A nanobody against archaeal DsrE

The surface this nanobody covers on the archaeal sulfur reduction protein DsrE is largely helical, with many acidic side chains around a few hydrophobic ones. All structures and binding outcomes here are computed estimates, and none has been measured.

Target sequence: MKGKEEYIAVVAKDVESQFEALRVALGAVLEEHKSDLYILNHELDFDYMKKICDDCPEEFEDNLEFLTDMRGHLYSNVKENEKYNFTTLSMDEIMKKLKEYNVVIPY

Starting nanobody: QVQLVETGGGLVQPGGSLRLSCTASGFDFAKYNMTWYRQAPGKQRELVAVIFRSRGRTNYTDSVRGRFTISRDNTKNMVYLQMNSLKPEDTAVYYCNVPFSDSWGQGTQVTVSS

The two are predicted to dock like this:
């Protein structure tokens, strides 16, 4: 269905999943979909990303920026993630918002 | 105030190459990611490639990955698109853009035809 925009949520539930979840959200944007990222129950862990690869923290920051450039949204139920420009929502609010997507991809 | 000027398009045969150039002004070029889009007749404008402002990391849509290369020169406020192994389906008007801008240049026509 070329030209049909999907509205996608990608959800990361732990530190081990956060890096790949954002890469999947960005991949959706590159294919002309709108994609939002949800980080649940954990703070972003850039030290963990450094263990994946030396440049992985910078890649993650680039991808966060580009997701928002392409009008994606960053949501979390963890207030500490506001320093990375996430909007904090309660779990009840998140569950309501997740019903609005065409596709929800859990990690 | 944002001004984007695309050049380098033309008519080429399948398998050929073209290099597109984009001159950007009206904003602090080095501080922003830059993109290429294309628009084929009767279709919506679609993203082709991005080059990030830091370190020059790049990403591409699957349809052009491995064939197209985006690059930038921050000293000249230019972004480029090297297009190799061109196919008829690459025929489109190509535009560069900065994500915050609703302003578009005239674009440059690329036509791939045998």
């Amino acid at each position: 269905m070329k030209g049909k925009e999907e509205y996608i949520a990608v959800v990361a539930k732990d530190v081990e999943s956060q890096f790949e979840a954002l890469r999947v959200a960005l991949g959706a944007v590159l294919e002309e979909h709108k994609s939002d990222l949800y980080i649940l129950n954990h703070e972003l862990d850039f030290d963990y990303m450094k263990k994946i690869c030396d440049d992985c923290p910078e890649e993650f920051e680039d991808n966060l920026e580009f997701l928002t450039d392409m009008r994606g949204h960053l949501y979390s139920n963890v207030k500490e993630n506001e320093k990375y420009n996430f909007t904090t929502l309660s779990m009840d609010e998140i569950m309501k918002k997740l019903k609005e997507y065409n596709v929800v991809i859990p990690y | 105030q944002v001004q984007l000027v695309e050049t380098g398009g033309g008519l080429v045969q399948p398998g050929g190459s073209l290099r597109l150039s984009c001159t950007a002004s009206g904003f602090d070029f080095a501080k922003y990611n830059m993109t290429w889009y294309r628009q084929a007749p009767g279709k919506q404008r679609e993203l082709v490639a991005v080059i990030f402002r830091s370190r020059g990391r790049t990403n591409y849509t699957d349809s052009v990955r491995g064939r197209f290369t985006i690059s930038r020169d921050n000293t000249k406020n230019m972004v480029y698109l090297q297009m190799n192994s061109l196919k008829p389906e690459d025929t489109a008007v190509y535009y560069c853009n900065v994500p915050f801008s609703d302003s578009w240049g005239q674009g440059t026509q690329v036509t791939v035809s045998s």

Numbering runs sequentially along each chain, not by an antibody scheme. Mutations are always in the binder, and each round is compared with the parent sequence, the best design so far.

The first round makes p.Ser54Glu and p.Asn59His in CDR2, where Ser54 hydrogen-bonds to target Asp62 and Asn59 rests on target Leu30. Is the variant worse at binding? Yes, it is predicted to be far worse. No reliable complex emerges. Glutamate beside an aspartate plausibly brings repulsion, though the histidine may also contribute.

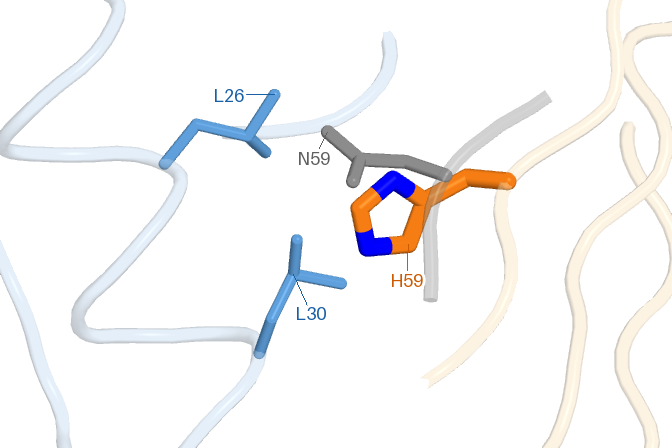
The p.Asn59His site near target Leu26 and Leu30, with the old side chain gray, the new one orange and target residues blue. Dashes in these pictures mark polar contacts in a single prediction; the description keeps to bonds found in a majority of the models.

Lys and Gly enter next, as p.Arg53Lys in CDR2 and p.Phe100Gly in CDR3. Arg53 lies against target Glu65 in a salt bridge, while Phe100 has no lasting contact. Does this compromise recognition? No, predicted recognition improves, and both mutations join the parent sequence. Lys53 keeps the bridge and Gly100 grazes target Asp69. Binder Pro99 gains contact with target Phe66, although binder Asn33 loses its hydrogen bond to target Asp69. Removing the ring may let CDR3 settle, but neither mutation is tested alone.

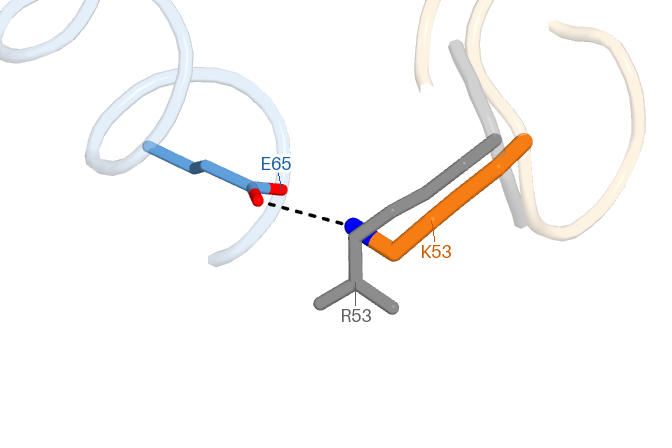
The p.Arg53Lys site with target Glu65.

Round three combines p.Arg55Ile in CDR2 with p.Gly100Ala. Arg55 leans on target Glu58 and pairs with its charge, and Gly100 skims target Asp69. Does the variant at least match the parent sequence? No, it is predicted to fall short. Ile55 finds no stable partner, and Ala100 still only skims. Binder Asn33 regains its hydrogen bond, but Pro99 leaves target Phe66. The lost bridge or a shifted CDR3 could be responsible.

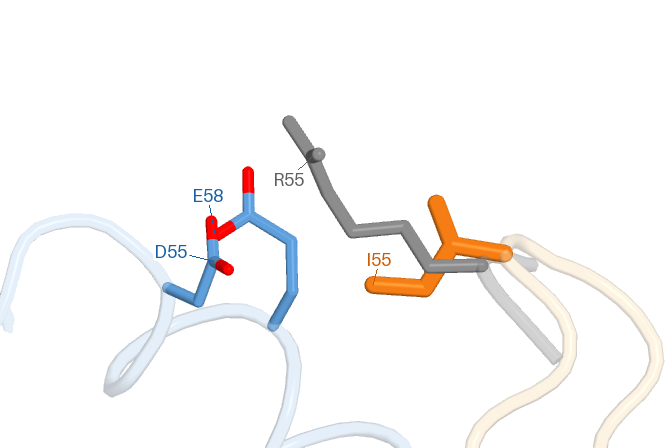
The p.Arg55Ile site with target Asp55 and Glu58.

Asn33 in CDR1 now brushes target Glu65 and Asp69, and Phe52 in CDR2 sits against target Asp62 and Phe66. Would p.Asn33Asp with p.Phe52Pro give a stronger or weaker binder? Much weaker, by prediction, with no dependable pose. Proline removes an aromatic contact and constrains the backbone, while aspartate adds negative charge near acids, so either could hurt.

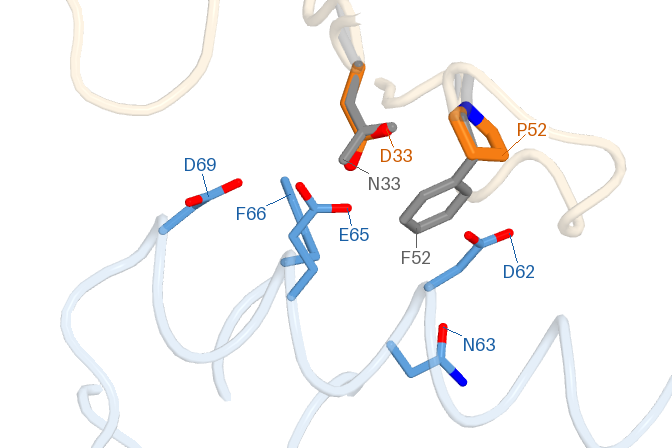
The p.Asn33Asp and p.Phe52Pro variant laid onto the earlier pose, with target Asp62, Glu65, Phe66 and Asp69.

Round five pairs p.Arg55Ile with p.Arg57Lys, also in CDR2. Arg55 bridges to target Glu58, while Arg57 bridges to target Asp62 and lies along target Glu59. Would the complex be more or less stable? It is predicted to be more stable, and this becomes the parent sequence. Both bridges go, but Ile55 now packs against target Asp55, Glu58 and Glu59, and Lys57 stays on Glu59. Binder Ser54 adds a backbone hydrogen bond to target Asp62, while binder Leu47 leaves target Phe66. The same isoleucine found no partner in round three, so its fit seems to depend on the residues around it.

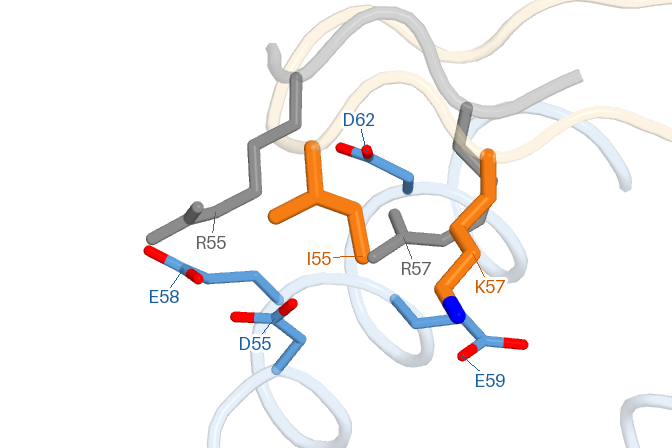
The p.Arg55Ile and p.Arg57Lys sites with target Asp55, Glu58, Glu59 and Asp62.

Ile55 covers those three target acids, and Asn59 touches target Leu30. Is a variant with p.Ile55Leu and p.Asn59Asp worse at binding? No, it is predicted to be better, and both mutations are carried forward. Leu55 and Asp59 keep the same partners, so the contacts do not explain the gain. Leucine may simply fit the carbon portions of the acidic side chains better.

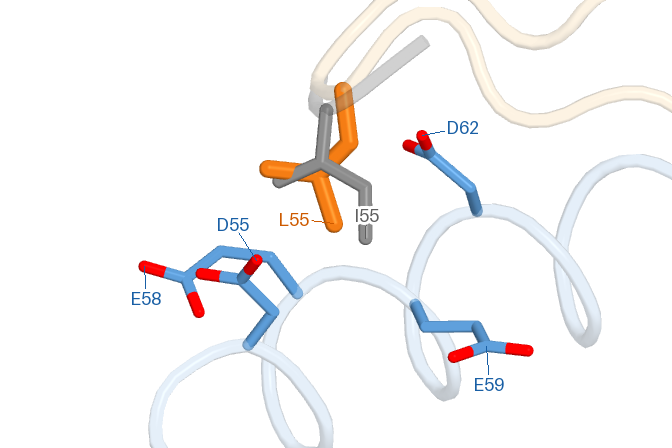
The p.Ile55Leu site with target Asp55, Glu58, Glu59 and Asp62.

Round seven introduces p.Phe52Met and p.Gly100Ser. Phe52 rests on target Asp62 and Phe66, and Gly100 hardly reaches target Asp69. Is recognition compromised? Yes, the model expects it to suffer. Met52 keeps both partners and Ser100 meets target Asp69 more fully, but a salt bridge between binder framework Glu46 and target Lys2 disappears. A flexible methionine may be a poor substitute for a flat ring, though serine could share the blame.

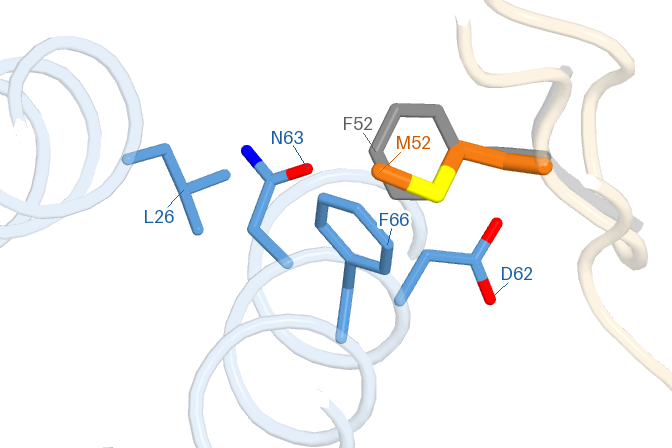
The p.Phe52Met site with target Leu26, Asp62, Asn63 and Phe66.

Ser54 hydrogen-bonds to target Asp62 through both side chain and backbone, and Leu55 spans target Asp55, Glu58 and Glu59. Do p.Ser54Arg and p.Leu55Arg give a binder at least as good as the parent sequence? No, the prediction falls short. Arg54 bridges to target Glu58, Glu61 and Asp62, Arg55 to target Glu58, and Lys57 to target Asp55. Yet the serine's hydrogen bonds and the Glu46 bridge are gone. Exposed ion pairs, which compete with water, may not make up for a close fit.

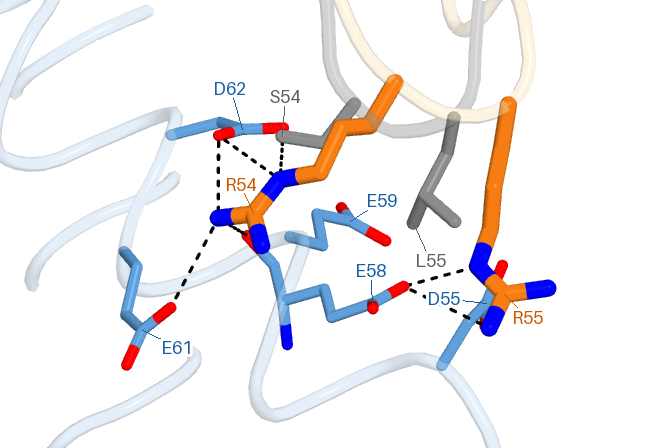
The p.Ser54Arg and p.Leu55Arg sites with target Asp55, Glu58, Glu59, Glu61 and Asp62.

Round nine makes p.Phe52Gln and p.Pro99Leu. Both original residues touch target Phe66, with Phe52 also on target Asp62 and Pro99 on target Asp69. Is the result a stronger or weaker binder? It is predicted to be far weaker, and no convincing pose is found. Changing two of the residues around the target's ring probably disrupts the hydrophobic center.

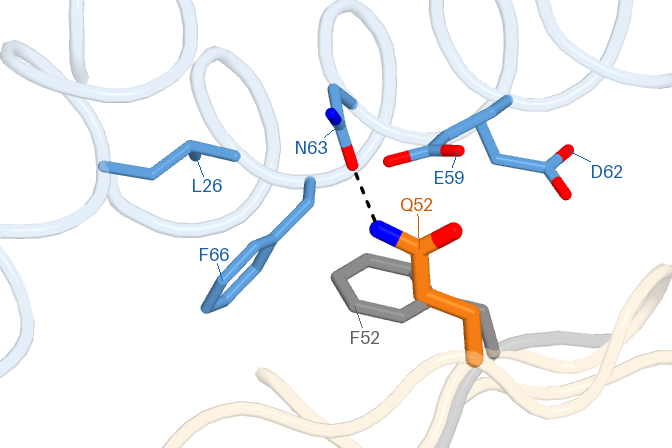
The p.Phe52Gln site with target Leu26, Asp62, Asn63 and Phe66.

Next come p.Phe52Arg and p.Gly100His, replacing the ring against target Asp62 and Phe66 and the glycine near target Asp69. Would the complex be more or less stable? Far less stable, as computed. Arg52 still touches target Phe66 and hydrogen-bonds to target Asn63, and His100 reaches target Met70 and Arg71. However, binder Thr35 leaves target Phe66, binder Leu47 leaves target Leu30, and Ser54 loses its backbone bond. The new contacts seem to come at the price of a displaced binder.

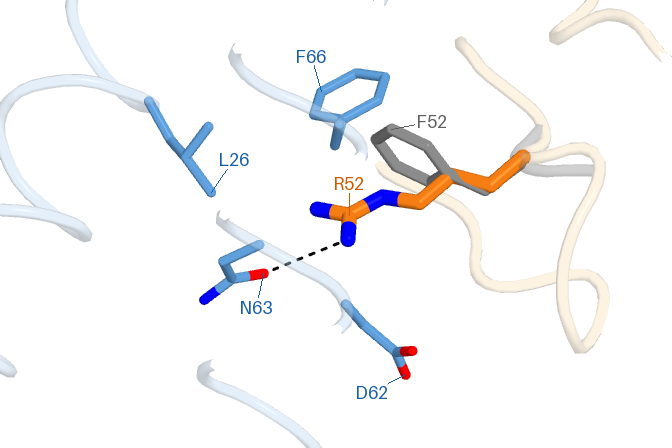
The p.Phe52Arg site with the old binder laid onto the new pose, near target Leu26, Asp62, Asn63 and Phe66.

Phe52 contacts target Phe66 and Asp62, and Ser54 hydrogen-bonds to that same aspartate. Does a variant with p.Phe52Met and p.Ser54Gly bind worse? Yes, far worse in the prediction, with no trustworthy pose. Met52 still allowed a pose in round seven, which suggests that losing the serine's hydroxyl, or loosening the loop with glycine, adds to the damage.

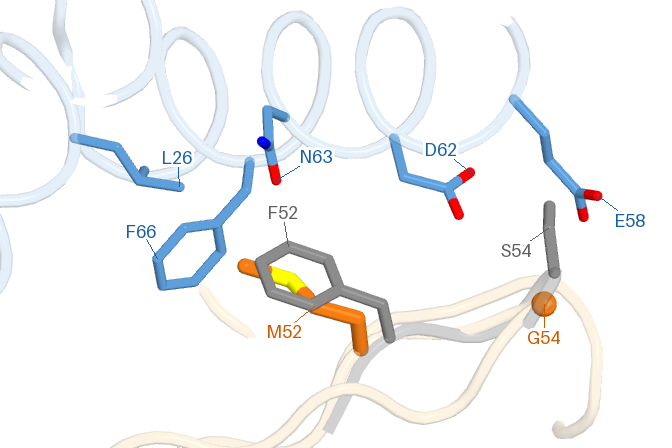
The p.Phe52Met and p.Ser54Gly sites with target Glu58, Asp62, Asn63 and Phe66.

Round twelve tries p.Phe52Leu, at the contact with target Asp62 and Phe66, and p.Gly100Phe, at the edge of target Asp69. Does this compromise recognition? Yes, severely by prediction, and the binder finds no settled placement. The starting design held a pose with Phe100, so suspicion falls on leucine, which lacks the flat aromatic face, or on the combination.

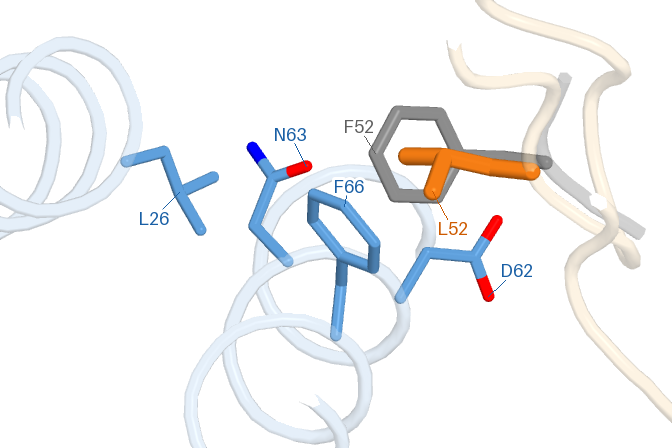
The p.Phe52Leu site with target Leu26, Asp62, Asn63 and Phe66.

Lys57 lies along target Glu59, and Pro99 against target Phe66 and Asp69. Can p.Lys57Arg with p.Pro99Lys match the parent sequence? No, it is predicted to fall far short. Arg57 keeps its contact and adds a hydrogen bond to target Asn63, but Lys99 only grazes target Asp69. Despite a few gains elsewhere, binder Thr35 leaves target Phe66, and the framework loses its bonds to target Lys2 and Glu31. Earlier designs accommodated Arg57, so losing proline is the likelier cause.

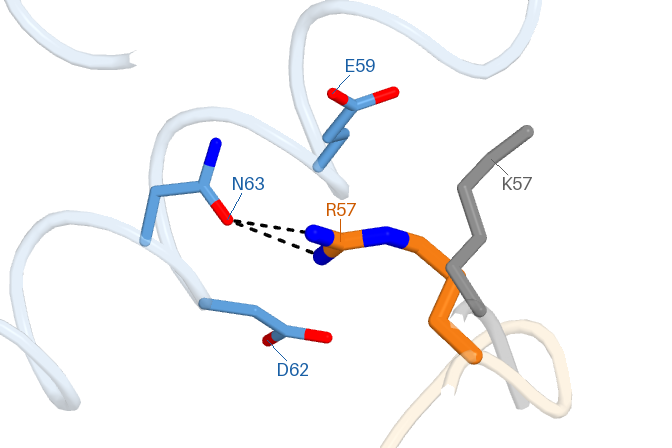
The p.Lys57Arg site with target Glu59, Asp62 and Asn63.

Round fourteen brings p.Asn33Leu and p.Val50Phe. Asn33 now lightly touches target Asp62 and Phe66, and Val50 in CDR2 packs against that phenylalanine. Would binding be stronger or weaker? The prediction is much weaker, without a credible pose. A large ring in place of valine may overfill the space, although the leucine cannot be cleared.

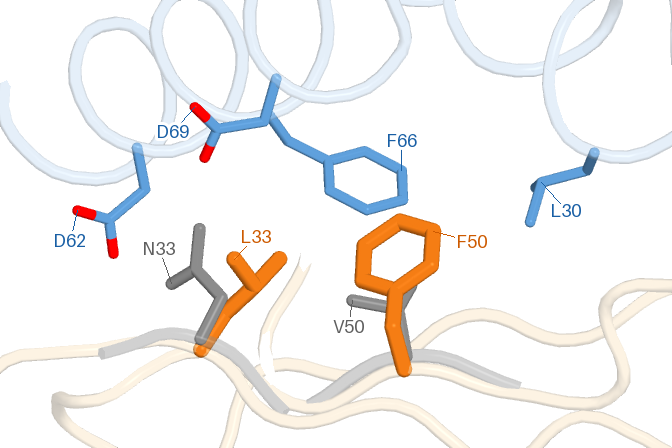
The p.Asn33Leu and p.Val50Phe variant laid onto the earlier pose, with target Leu30, Asp62, Phe66 and Asp69.

With p.Phe52His and p.Ser54His, histidines replace the ring on target Phe66 and the hydroxyl bonded to target Asp62. Would the complex be more or less stable? It is expected to be far less stable, and no firm pose appears. Histidine may be too polar for the first site, too bulky for the second, or both.

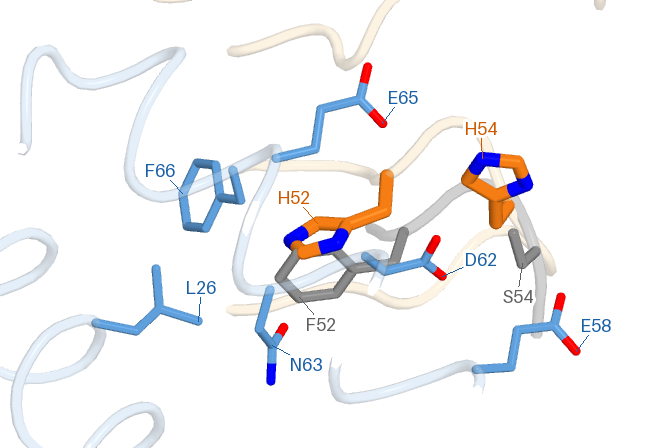
The p.Phe52His and p.Ser54His sites with target Glu58, Asp62, Glu65 and Phe66.

Round sixteen makes p.Asp28Thr in CDR1 and p.Lys57His. Asp28 has no regular target contact, while Lys57 rests on target Glu59. Is this variant worse at binding? Yes, it is predicted to be worse. Thr28 stays out of contact and His57 keeps its partner, but binder Leu55 slips off target Glu59. A shorter, mostly neutral histidine probably suits this acidic patch less well than lysine.

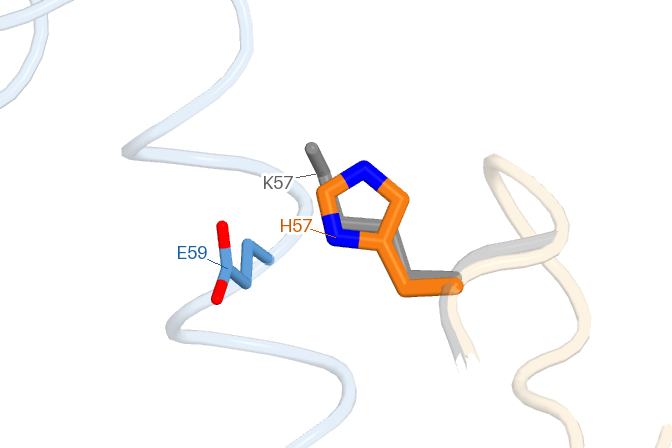
The p.Lys57His site with target Glu59.

Phe52 and Pro99 share target Phe66, and also touch target Asp62 and Asp69 respectively. Do p.Phe52Tyr and p.Pro99Trp compromise recognition? Yes, predicted recognition drops sharply, leaving no reliable pose. Tryptophan could crowd the site and reshape CDR3, so this says little about tyrosine alone.

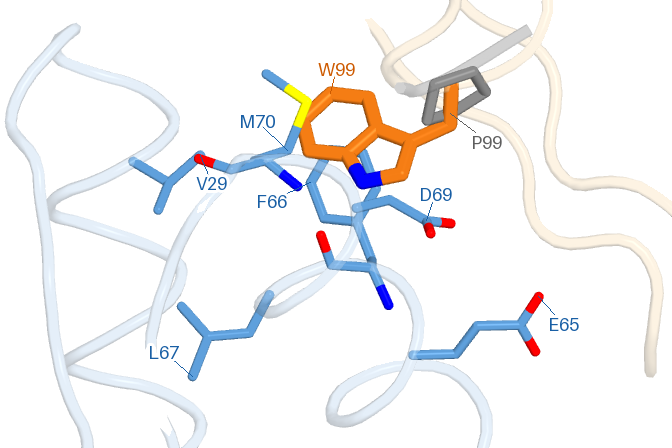
The p.Pro99Trp site, with the variant laid onto the earlier pose, near target Val29, Phe66, Asp69 and Met70.

Round eighteen combines p.Asn33Ser with p.Lys53Leu. Asn33 skims target Asp62 and Phe66, and Lys53 now bridges to both target Asp62 and Glu65. Does the variant clear the bar set by the parent sequence? No, it is predicted to miss by a wide margin. Ser33 has no stable contact and Leu53 scarcely reaches target Asp62. A new hydrogen bond from binder Thr61 to the backbone of target Leu30 apparently cannot replace the lost charge pairing.

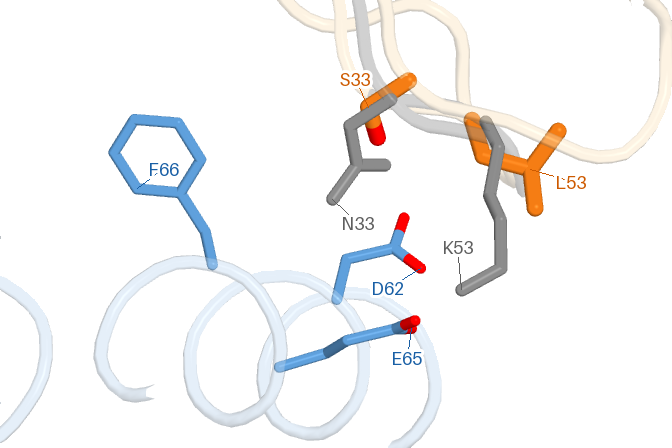
The p.Lys53Leu and p.Asn33Ser sites with target Asp62, Glu65 and Phe66.

The best design overall comes from round six and is predicted to bind far better than the start. It carries p.Arg53Lys, p.Arg55Leu, p.Arg57Lys, p.Asn59Asp and p.Phe100Gly.

Final nanobody: QVQLVETGGGLVQPGGSLRLSCTASGFDFAKYNMTWYRQAPGKQRELVAVIFKSLGKTDYTDSVRGRFTISRDNTKNMVYLQMNSLKPEDTAVYYCNVPGSDSWGQGTQVTVSS

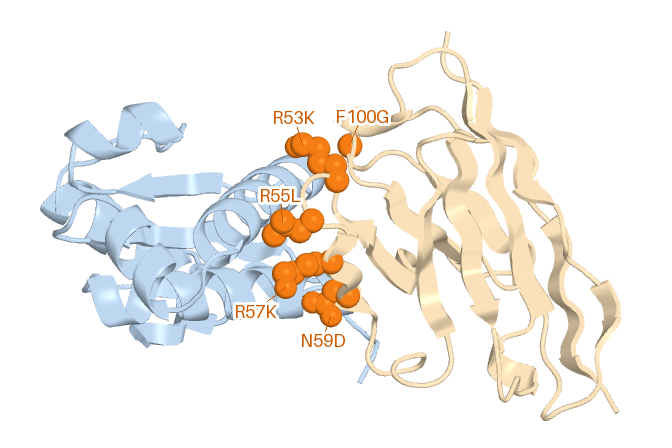
The whole final complex, with the target pale blue, the binder pale orange and side chains that differ from the start as orange spheres.

The predictions favor a binder that surrounds target Phe66 with Thr35, Val50, Phe52 and Pro99, with Leu47 and Asp59 against target Leu30 and the framework bonded to target Lys2 and Glu31. Along the acidic helix, they favor a positive residue at binder position 53 for target Asp62 and Glu65, a small hydrogen-bonding serine at 54, an aliphatic leucine at 55 and lysine at 57. Glycine is the preferred residue at 100. Because mutations came in pairs, these preferences are inferences. The predictions argue against replacing Phe52 or Pro99, adding bulk around target Phe66, removing the charge at 53, or adding arginines merely because the target is acidic.